The target is a nucleotidyltransferase-like protein from Marinomonas foliarum, or possibly one domain of it: MVIEFMLTKLPEGTEVYVFGSFINTASPNDLDILFLYDPSKCLPQNAYKEHLSFIEYLEVCSELKVDATLLTYEEQLESNFLAISKAIPVNECEELTKRFTRINYSLRSKFAAERGVSLTTIITIF

The starting binder is a nanobody of 113 residues: DVQLQASGGGSVQAGGSLRLSCVASQNIFSFNFMGWYRQVPGSQRERVALIIKEYTSYAGSVEGRFTISRDNAKNSIYLQMNNLKPEDSAVYYCRALRGREYWGQGTQVTVSS

In silico complex, binder last:
Amino acid sequence: MVIEFMLTKLPEGTEVYVFGSFINTASPNDLDILFLYDPSKCLPQNAYKEHLSFIEYLEVCSELKVDATLLTYEEQLESNFLAISKAIPVNECEELTKRFTRINYSLRSKFAAERGVSLTTIITIF
Amino acid sequence: DVQLQASGGGSVQAGGSLRLSCVASQNIFSFNFMGWYRQVPGSQRERVALIIKEYTSYAGSVEGRFTISRDNAKNSIYLQMNNLKPEDSAVYYCRALRGREYWGQGTQVTVSS
């Protein structure tokens, strides 16, 4: 599944970033994700729930536990968090894309082996 | 509901140090961010220091002199204030965010020249 399609399922105006150990180390323990969202489109008390499906998607596709940070645009402005964390937009993080590709290939290979079919057949299904 | 208790204020001479504490009634690692703010009479409350996960941010006027930290085991954040100046005199408040904002009661810091 293309990450861009999954982004369309988030509350309108939500931006998603990667930061922390994933972009700074060769062997990250988790995937640090920042959601910047519009409180007029998603109430702060519901923010985690409204982003949970995307969090679960990232956990499946990365095989890492996601550590989500949720900030409104005003909270980002107040903290300057994007700059201090050196966060990278999720759709611009090449390391994440490479990981998704590798893991998706592994998942397709495992599914093909379990069903006794070729990997080429599986690729057209996923 | 979350309760925050700020303490550690007092009077010191310029160049002195103080350490403020803020204890939360619930586990603090679940908050989006926490921080310290200060207010002098007749002015708006101003940001002093913020902490989000392991990342910290400071007002320019306190950078290099103040350090925010936290201790998850004690459900606490701290503000170590070194080389205090008279303009640091204010009521200091801790703040935490989780779905909504929570404020502690203020603790007075007075720095005399």
């Amino acid at each position: 599944m293309v990450i861009e399609f999954m982004l369309t399922k988030l509350p309108e105006g939500t931006e998603v970033y990667v930061f922390g150990s994933f972009i700074n180390t060769a062997s990250p323990n988790d995937l640090d994700i920042l959601f910047l969202y519009d409180p007029s489109k998603c109430l702060p008390q519901n923010a985690y729930k409204e982003h949970l499906s995307f969090i679960e998607y990232l956990e499946v596709c990365s095989e890492l536990k996601v550590d989500a940070t949720l900030l409104t645009y005003e909270e980002q402005l107040e903290s300057n968090f994007l700059a201090i964390s050196k966060a990278i937009p999720v759709n611009e993080c090449e390391e994440l894309t490479k990981r998704f590709t590798r893991i998706n290939y592994s998942l397709r290979s495992k599914f093909a082996a379990e069903r006794g079919v070729s990997l080429t057949t599986i690729i057209t299904i996923f | 509901d979350v309760q925050l208790q700020a303490s550690g204020g007092g009077s010191v001479q310029a160049g002195g140090s103080l350490r403020l504490s803020c204890v939360a009634s619930q586990n603090i690692f679940s908050f989006n961010f926490m921080g310290w703010y200060r207010q002098v009479p007749g002015s708006q409350r101003e940001r002093v220091a913020l902490i989000i996960k392991e990342y910290t941010s400071y007002a320019g006027s306190v950078e290099g002199r103040f350090t925010i930290s936290r201790d998850n085991a004690k459900n606490s954040i701290y503000l170590q204030m070194n080389n205090l100046k008279p303009e640091d005199s204010a009521v200091y408040y801790c703040r935490a965010l989780r779905g909504r904002e929570y404020w502690g009661q203020g603790t007075q810091v007075t720095v005399s020249s």

The site spans the target's strand residues Asp32 and Asp67 to Leu71, helical residues including Glu75, Glu78, Phe81 and Ile84, and Phe19 in a loop, with Pro44 and Gln45 at its edge. All structures and binding effects here are computed, and none is measured. Numbering runs sequentially along each chain, without an antibody scheme. Every swap is made in the binder, and each mutant is compared with the parent sequence, the best design up to that point.

The I52T mutant alters a CDR2 isoleucine that rests against the target's Phe81. The predicted result is a large loss of binding relative to the parent sequence. No reliable binding arrangement emerges, perhaps because a hydroxyl is a poor partner for an aromatic surface.

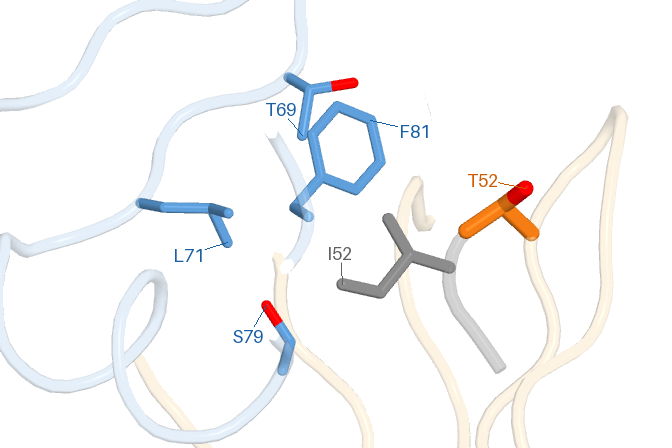
I52T near the target's Leu71 and Phe81, with the old side chain gray, the new one orange and target residues blue. These views use one predicted model apiece and draw its polar contacts as dashes; only those that persist from model to model count as bonds in the text.

Y55L replaces a CDR2 tyrosine lying against the target's Phe19, Phe81, Ile84 and Ser85. Modelled binding worsens sharply, and the nanobody cannot be placed with confidence. Leucine is hydrophobic, but probably lacks the broad, flat ring needed to span this patch.

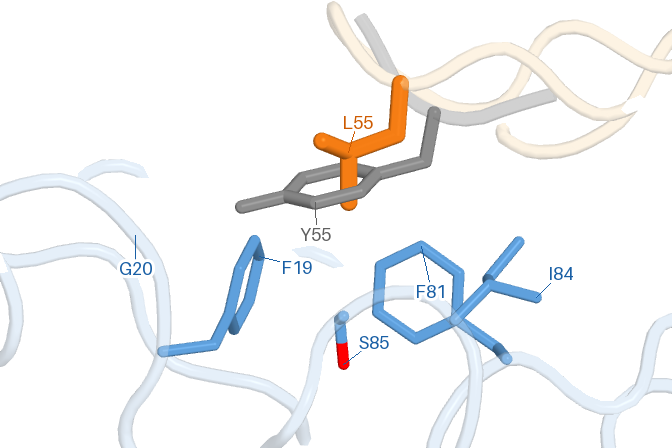
Y55L among the target's Phe19, Phe81, Ile84 and Ser85.

In CDR3, G99R adds a long, charged side chain where glycine only grazes the target's Pro44 and Gln45. The expected outcome for binding is a decline. The complex becomes uncertain, possibly because arginine has too little room.

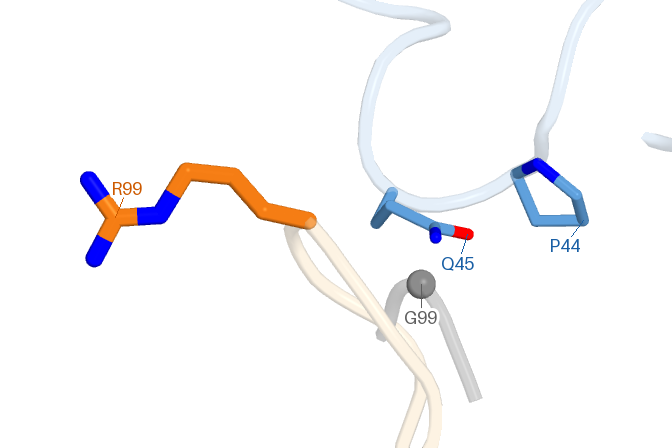
G99R beside the target's Pro44 and Gln45.

L97I changes a CDR3 leucine that leans on the target's Glu75. Here the prediction is a gain over the parent sequence, and the swap is carried forward. Isoleucine keeps that contact, while the binder's Arg47 loses its hydrogen bond to the backbone of target Glu78. These contacts do not explain the gain.

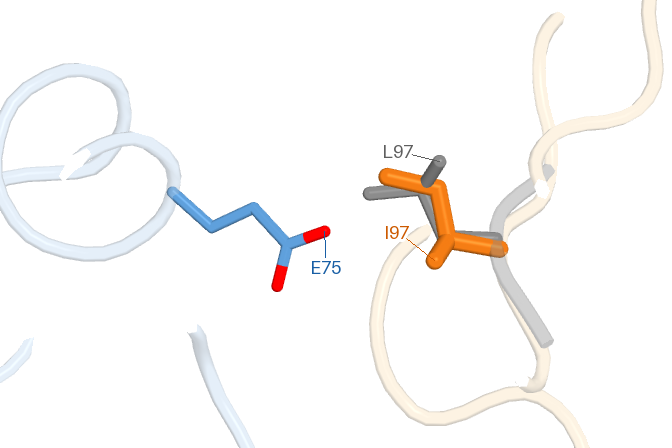
L97I next to the target's Glu75.

Y55V, S57Q and I97L together replace the tyrosine on the target's Phe19 and Phe81 patch, a CDR2 serine now just brushing target Ser79 and Ile84, and the isoleucine on target Glu75. Computed binding worsens greatly, with no dependable pose. Losing the ring is a plausible cause, given Y55L, but the effects cannot be separated.

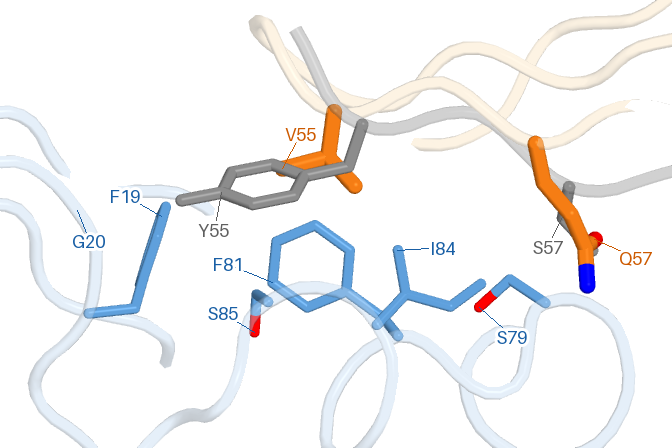
Y55V and S57Q near the target's Phe19, Ser79, Phe81 and Ile84.

Another mutant combines L50Y, K53R and R95H. In CDR2, Leu50 sits against target Glu78 and Ser79, while Lys53 touches target Phe19 and forms salt bridges with target Asp32 and Asp67; in CDR3, Arg95 pairs with target Glu78. The predicted outcome is a steep decline, and the binding mode is unresolved. Tyrosine may crowd the helix, arginine may fit the aspartates differently, and the shorter, mostly neutral histidine is unlikely to sustain a salt bridge.

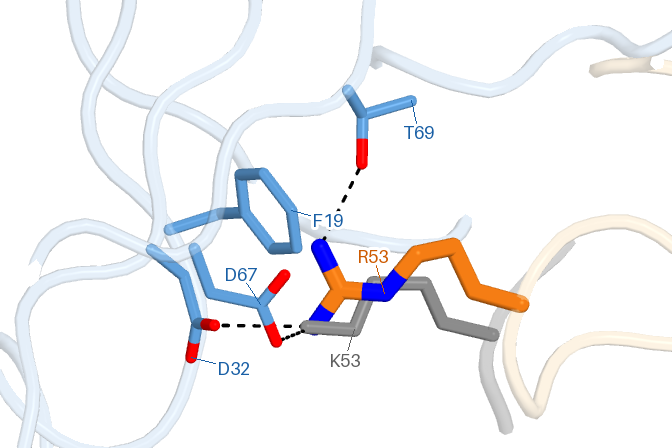
K53R facing the target's Phe19, Asp32 and Asp67.

G99P puts a rigid ring in place of the glycine skimming the target's Pro44 and Gln45. The computed result is parity with the parent sequence, which is retained. Proline nestles against both residues, so a compact side chain apparently fits, though without benefit.

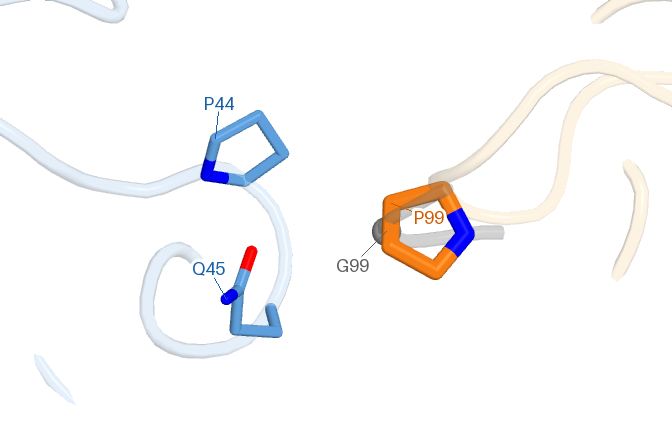
G99P beside the target's Pro44 and Gln45.

N32Y, I52F and R95W introduce aromatic rings. Asn32 in CDR1 lightly touches target Ala68 to Leu70, Ile52 now meets both target Leu71 and Phe81, and Arg95 pairs with target Glu78. Predicted binding falls far, leaving no trustworthy placement. Added bulk, the missing positive charge or both could be responsible.

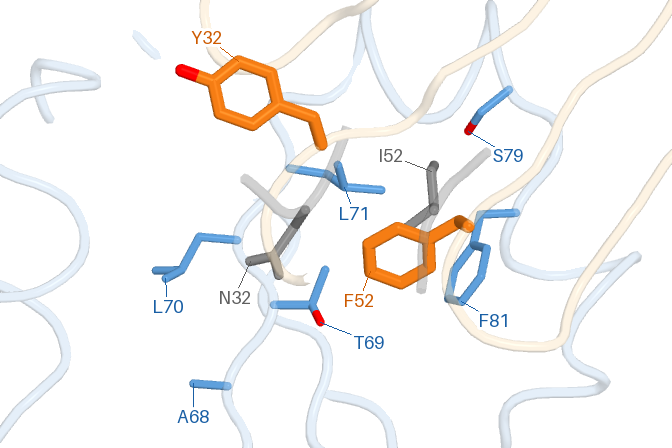
I52F and N32Y near the target's Ala68 to Leu71 and Phe81.

G99L offers a branched hydrocarbon where glycine has only glancing contact with the target's Pro44 and Gln45. The modelled outcome is a severe decline, with no well-defined complex. Since uncharged leucine also fares poorly while proline is tolerated, projecting bulk seems a likelier problem than charge.

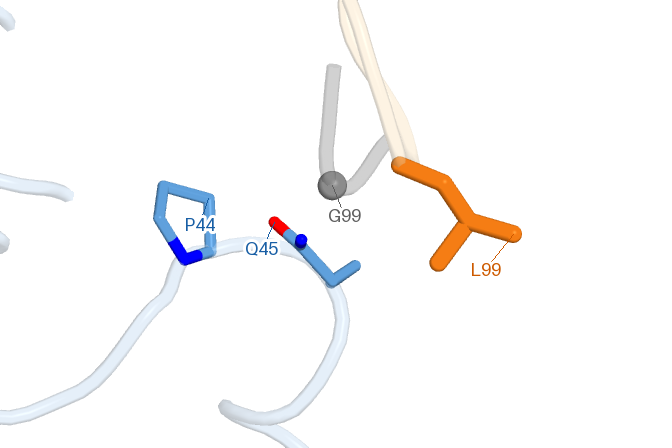
G99L beside the target's Pro44 and Gln45.

I52G removes the side chain that contacts the target's Leu71 and Phe81. The prediction is a large loss relative to the parent sequence. No convincing pose is found; glycine presumably leaves a hydrophobic gap and may loosen CDR2.

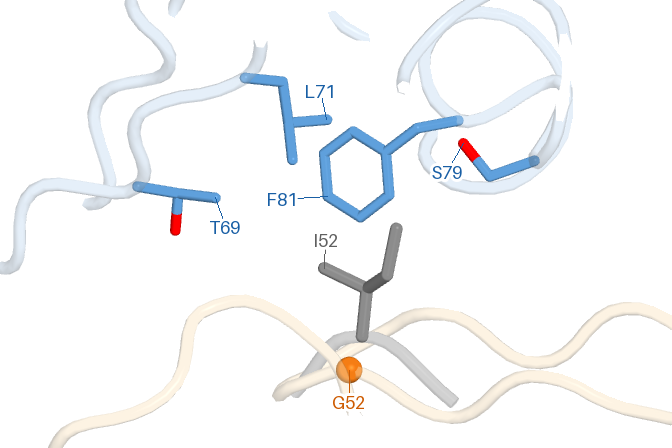
I52G laid onto the earlier design's pose, near the target's Leu71 and Phe81.

I52N replaces the same isoleucine, against target Leu71 and Phe81, with an amide of roughly similar size. Expected binding worsens markedly, and the nanobody's position is again uncertain. Together with threonine and glycine, this suggests that the spot needs a side chain that is both filling and nonpolar.

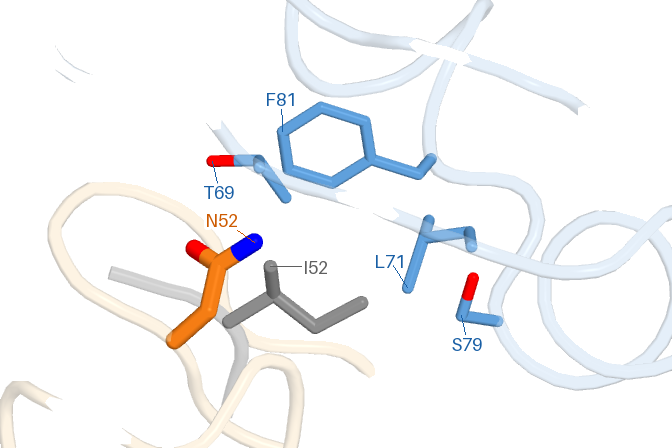
I52N laid onto the earlier design's pose, near the target's Leu71 and Phe81.

S57N lengthens the serine that hardly reaches the target's Ser79 and Ile84. The computed outcome is an improvement, and the swap joins the parent sequence. Asparagine lies against both residues and hydrogen-bonds to the backbone of target Ser79, so its extra reach probably closes a small gap.

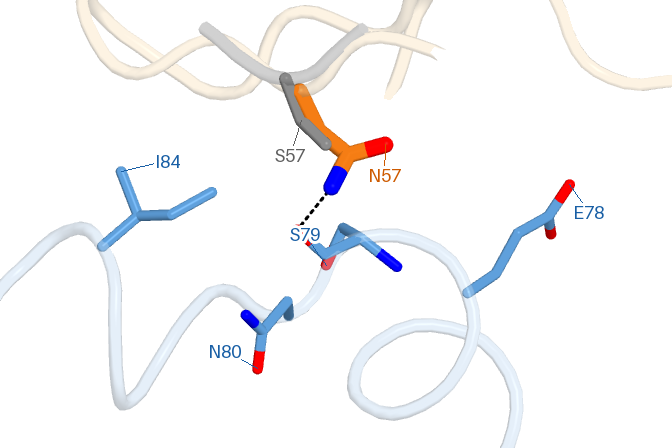
S57N near the target's Ser79, Asn80 and Ile84.

G99P is tested on this new background, where glycine still skims target Pro44 and Gln45. Predicted binding is level with the parent sequence, so glycine stays. Proline again settles against both residues, but the binder's Asn57 loses contact with target Ile84, which may offset any benefit.

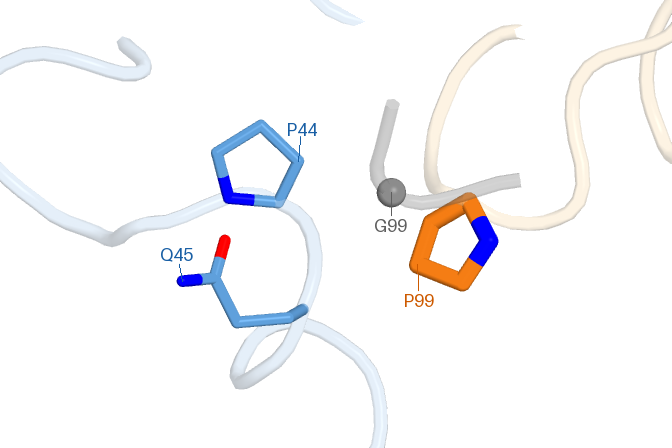
G99P with the target's Pro44 and Gln45.

F29S, L50I and I52V are made together. Phe29 in CDR1 has no lasting target contact, Leu50 rests on target Glu78 and Ser79, and Ile52 on target Leu71 and Phe81. Modelled binding improves, and all three are carried forward. Ile50 and Val52 keep those partners, Ser29 remains out of contact, and the binder's Phe33 gains contact with target Leu71. The surfaces may fit more closely, though no single swap can be credited. Valine resembles threonine in shape, so its acceptance supports a nonpolar preference at position 52.

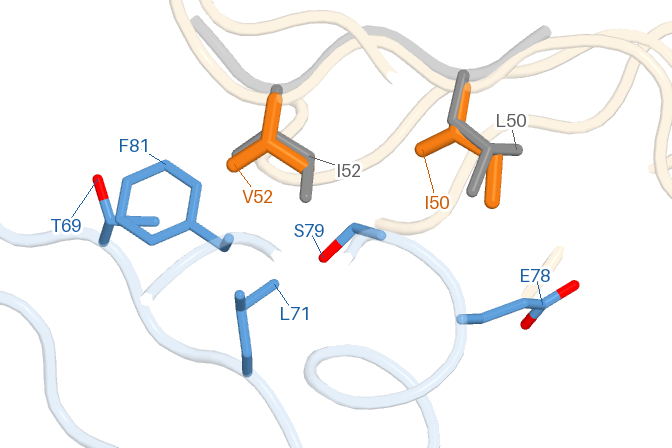
I52V and L50I against the target's Leu71, Glu78, Ser79 and Phe81.

F33D, R95Y and G99D replace the CDR1 ring lying on target Leu71, Glu75 and Glu78, the arginine paired with target Glu78, and the glycine near target Pro44 and Gln45. The expected outcome is a heavy decline, without a credible pose. Adding negative charge and removing positive charge near these glutamates probably causes repulsion, and the ring's packing is forfeited too.

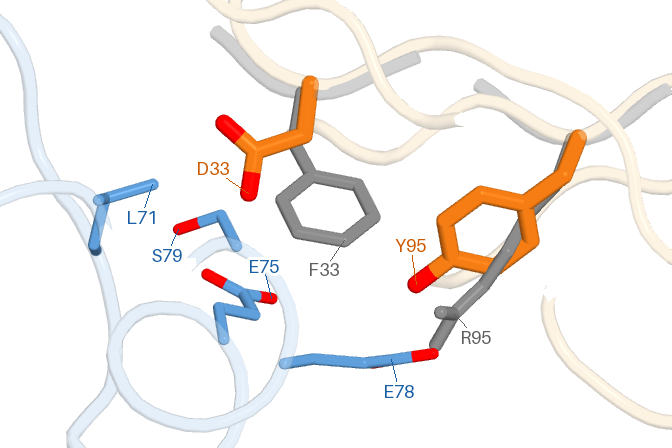
F33D and R95Y laid onto the earlier design's pose, near the target's Leu71, Glu75 and Glu78.

I50L, E54G and G99P alter the isoleucine on target Glu78 and Ser79, a CDR2 glutamate with no persistent target contact, and the glycine beside target Pro44 and Gln45. The predicted result is parity, and the parent sequence is kept. Leu50 retains its partners, Gly54 stays clear, and Pro99 meets target Pro44, Ala47 and Leu70. The binder's Asn32 moves its hydrogen bond from the backbone of target Leu70 to that of Ala68. Its Lys53 gains contact with target Thr69 and Phe81 but loses the bridge to target Asp32, and its Phe33 leaves target Glu78. These shifts appear to cancel.

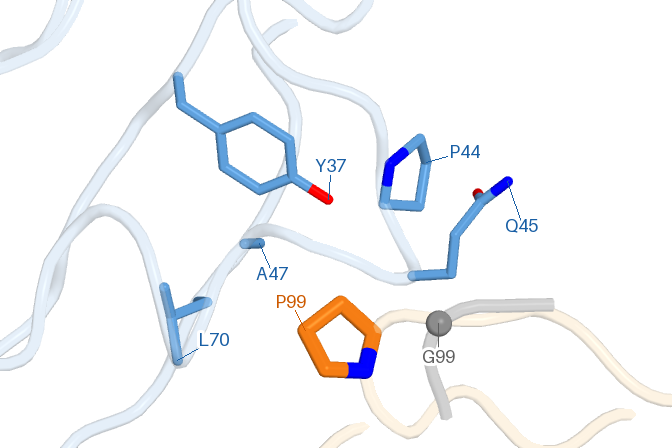
G99P near the target's Tyr37, Pro44, Gln45, Ala47 and Leu70.

The best design overall carries F29S, L50I, I52V, S57N and L97I: DVQLQASGGGSVQAGGSLRLSCVASQNISSFNFMGWYRQVPGSQRERVAIIVKEYTNYAGSVEGRFTISRDNAKNSIYLQMNNLKPEDSAVYYCRAIRGREYWGQGTQVTVSS

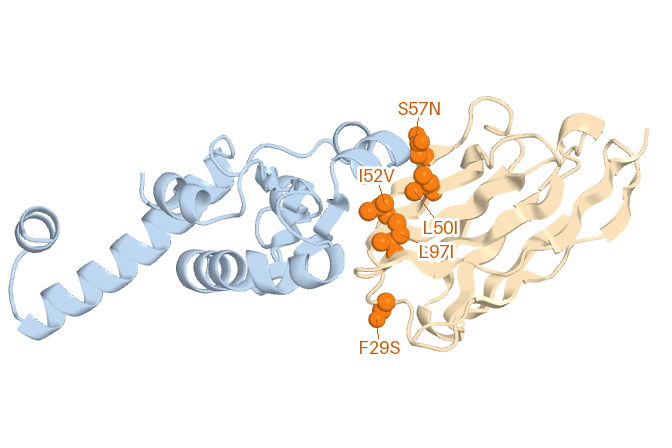
The final complex, with the target pale blue, the binder pale orange and side chains that differ from the start as orange spheres.

This design is predicted to bind far better than the starting nanobody, although its modelled interface is only moderately confident.

The predictions favor a binder that covers the target's hydrophobic patch through CDR2, with tyrosine at 55 over target Phe19, Phe81 and Ile84, and valine or isoleucine at 52 against target Leu71 and Phe81. They also favor asparagine at 57 beside target Ser79 and Ile84, isoleucine at 97 on target Glu75, and isoleucine or leucine at 50 on target Glu78 and Ser79.

The preferred designs all answer the target's acidic residues with Lys53, facing Asp32 and Asp67, and Arg95, facing Glu78. They keep Phe33 over target Leu71 and Glu75, and Asn32 along the target's strand. These binder positions change only in combined mutants, so their individual importance is inferred, and the hydrogen bond from framework Tyr37 to target Glu78 is untested. The modelled results argue against glycine or polar residues at 52, aliphatic replacements at 55, projecting side chains at 99, where glycine or proline fits, and, more tentatively, negative charge near the target's glutamates.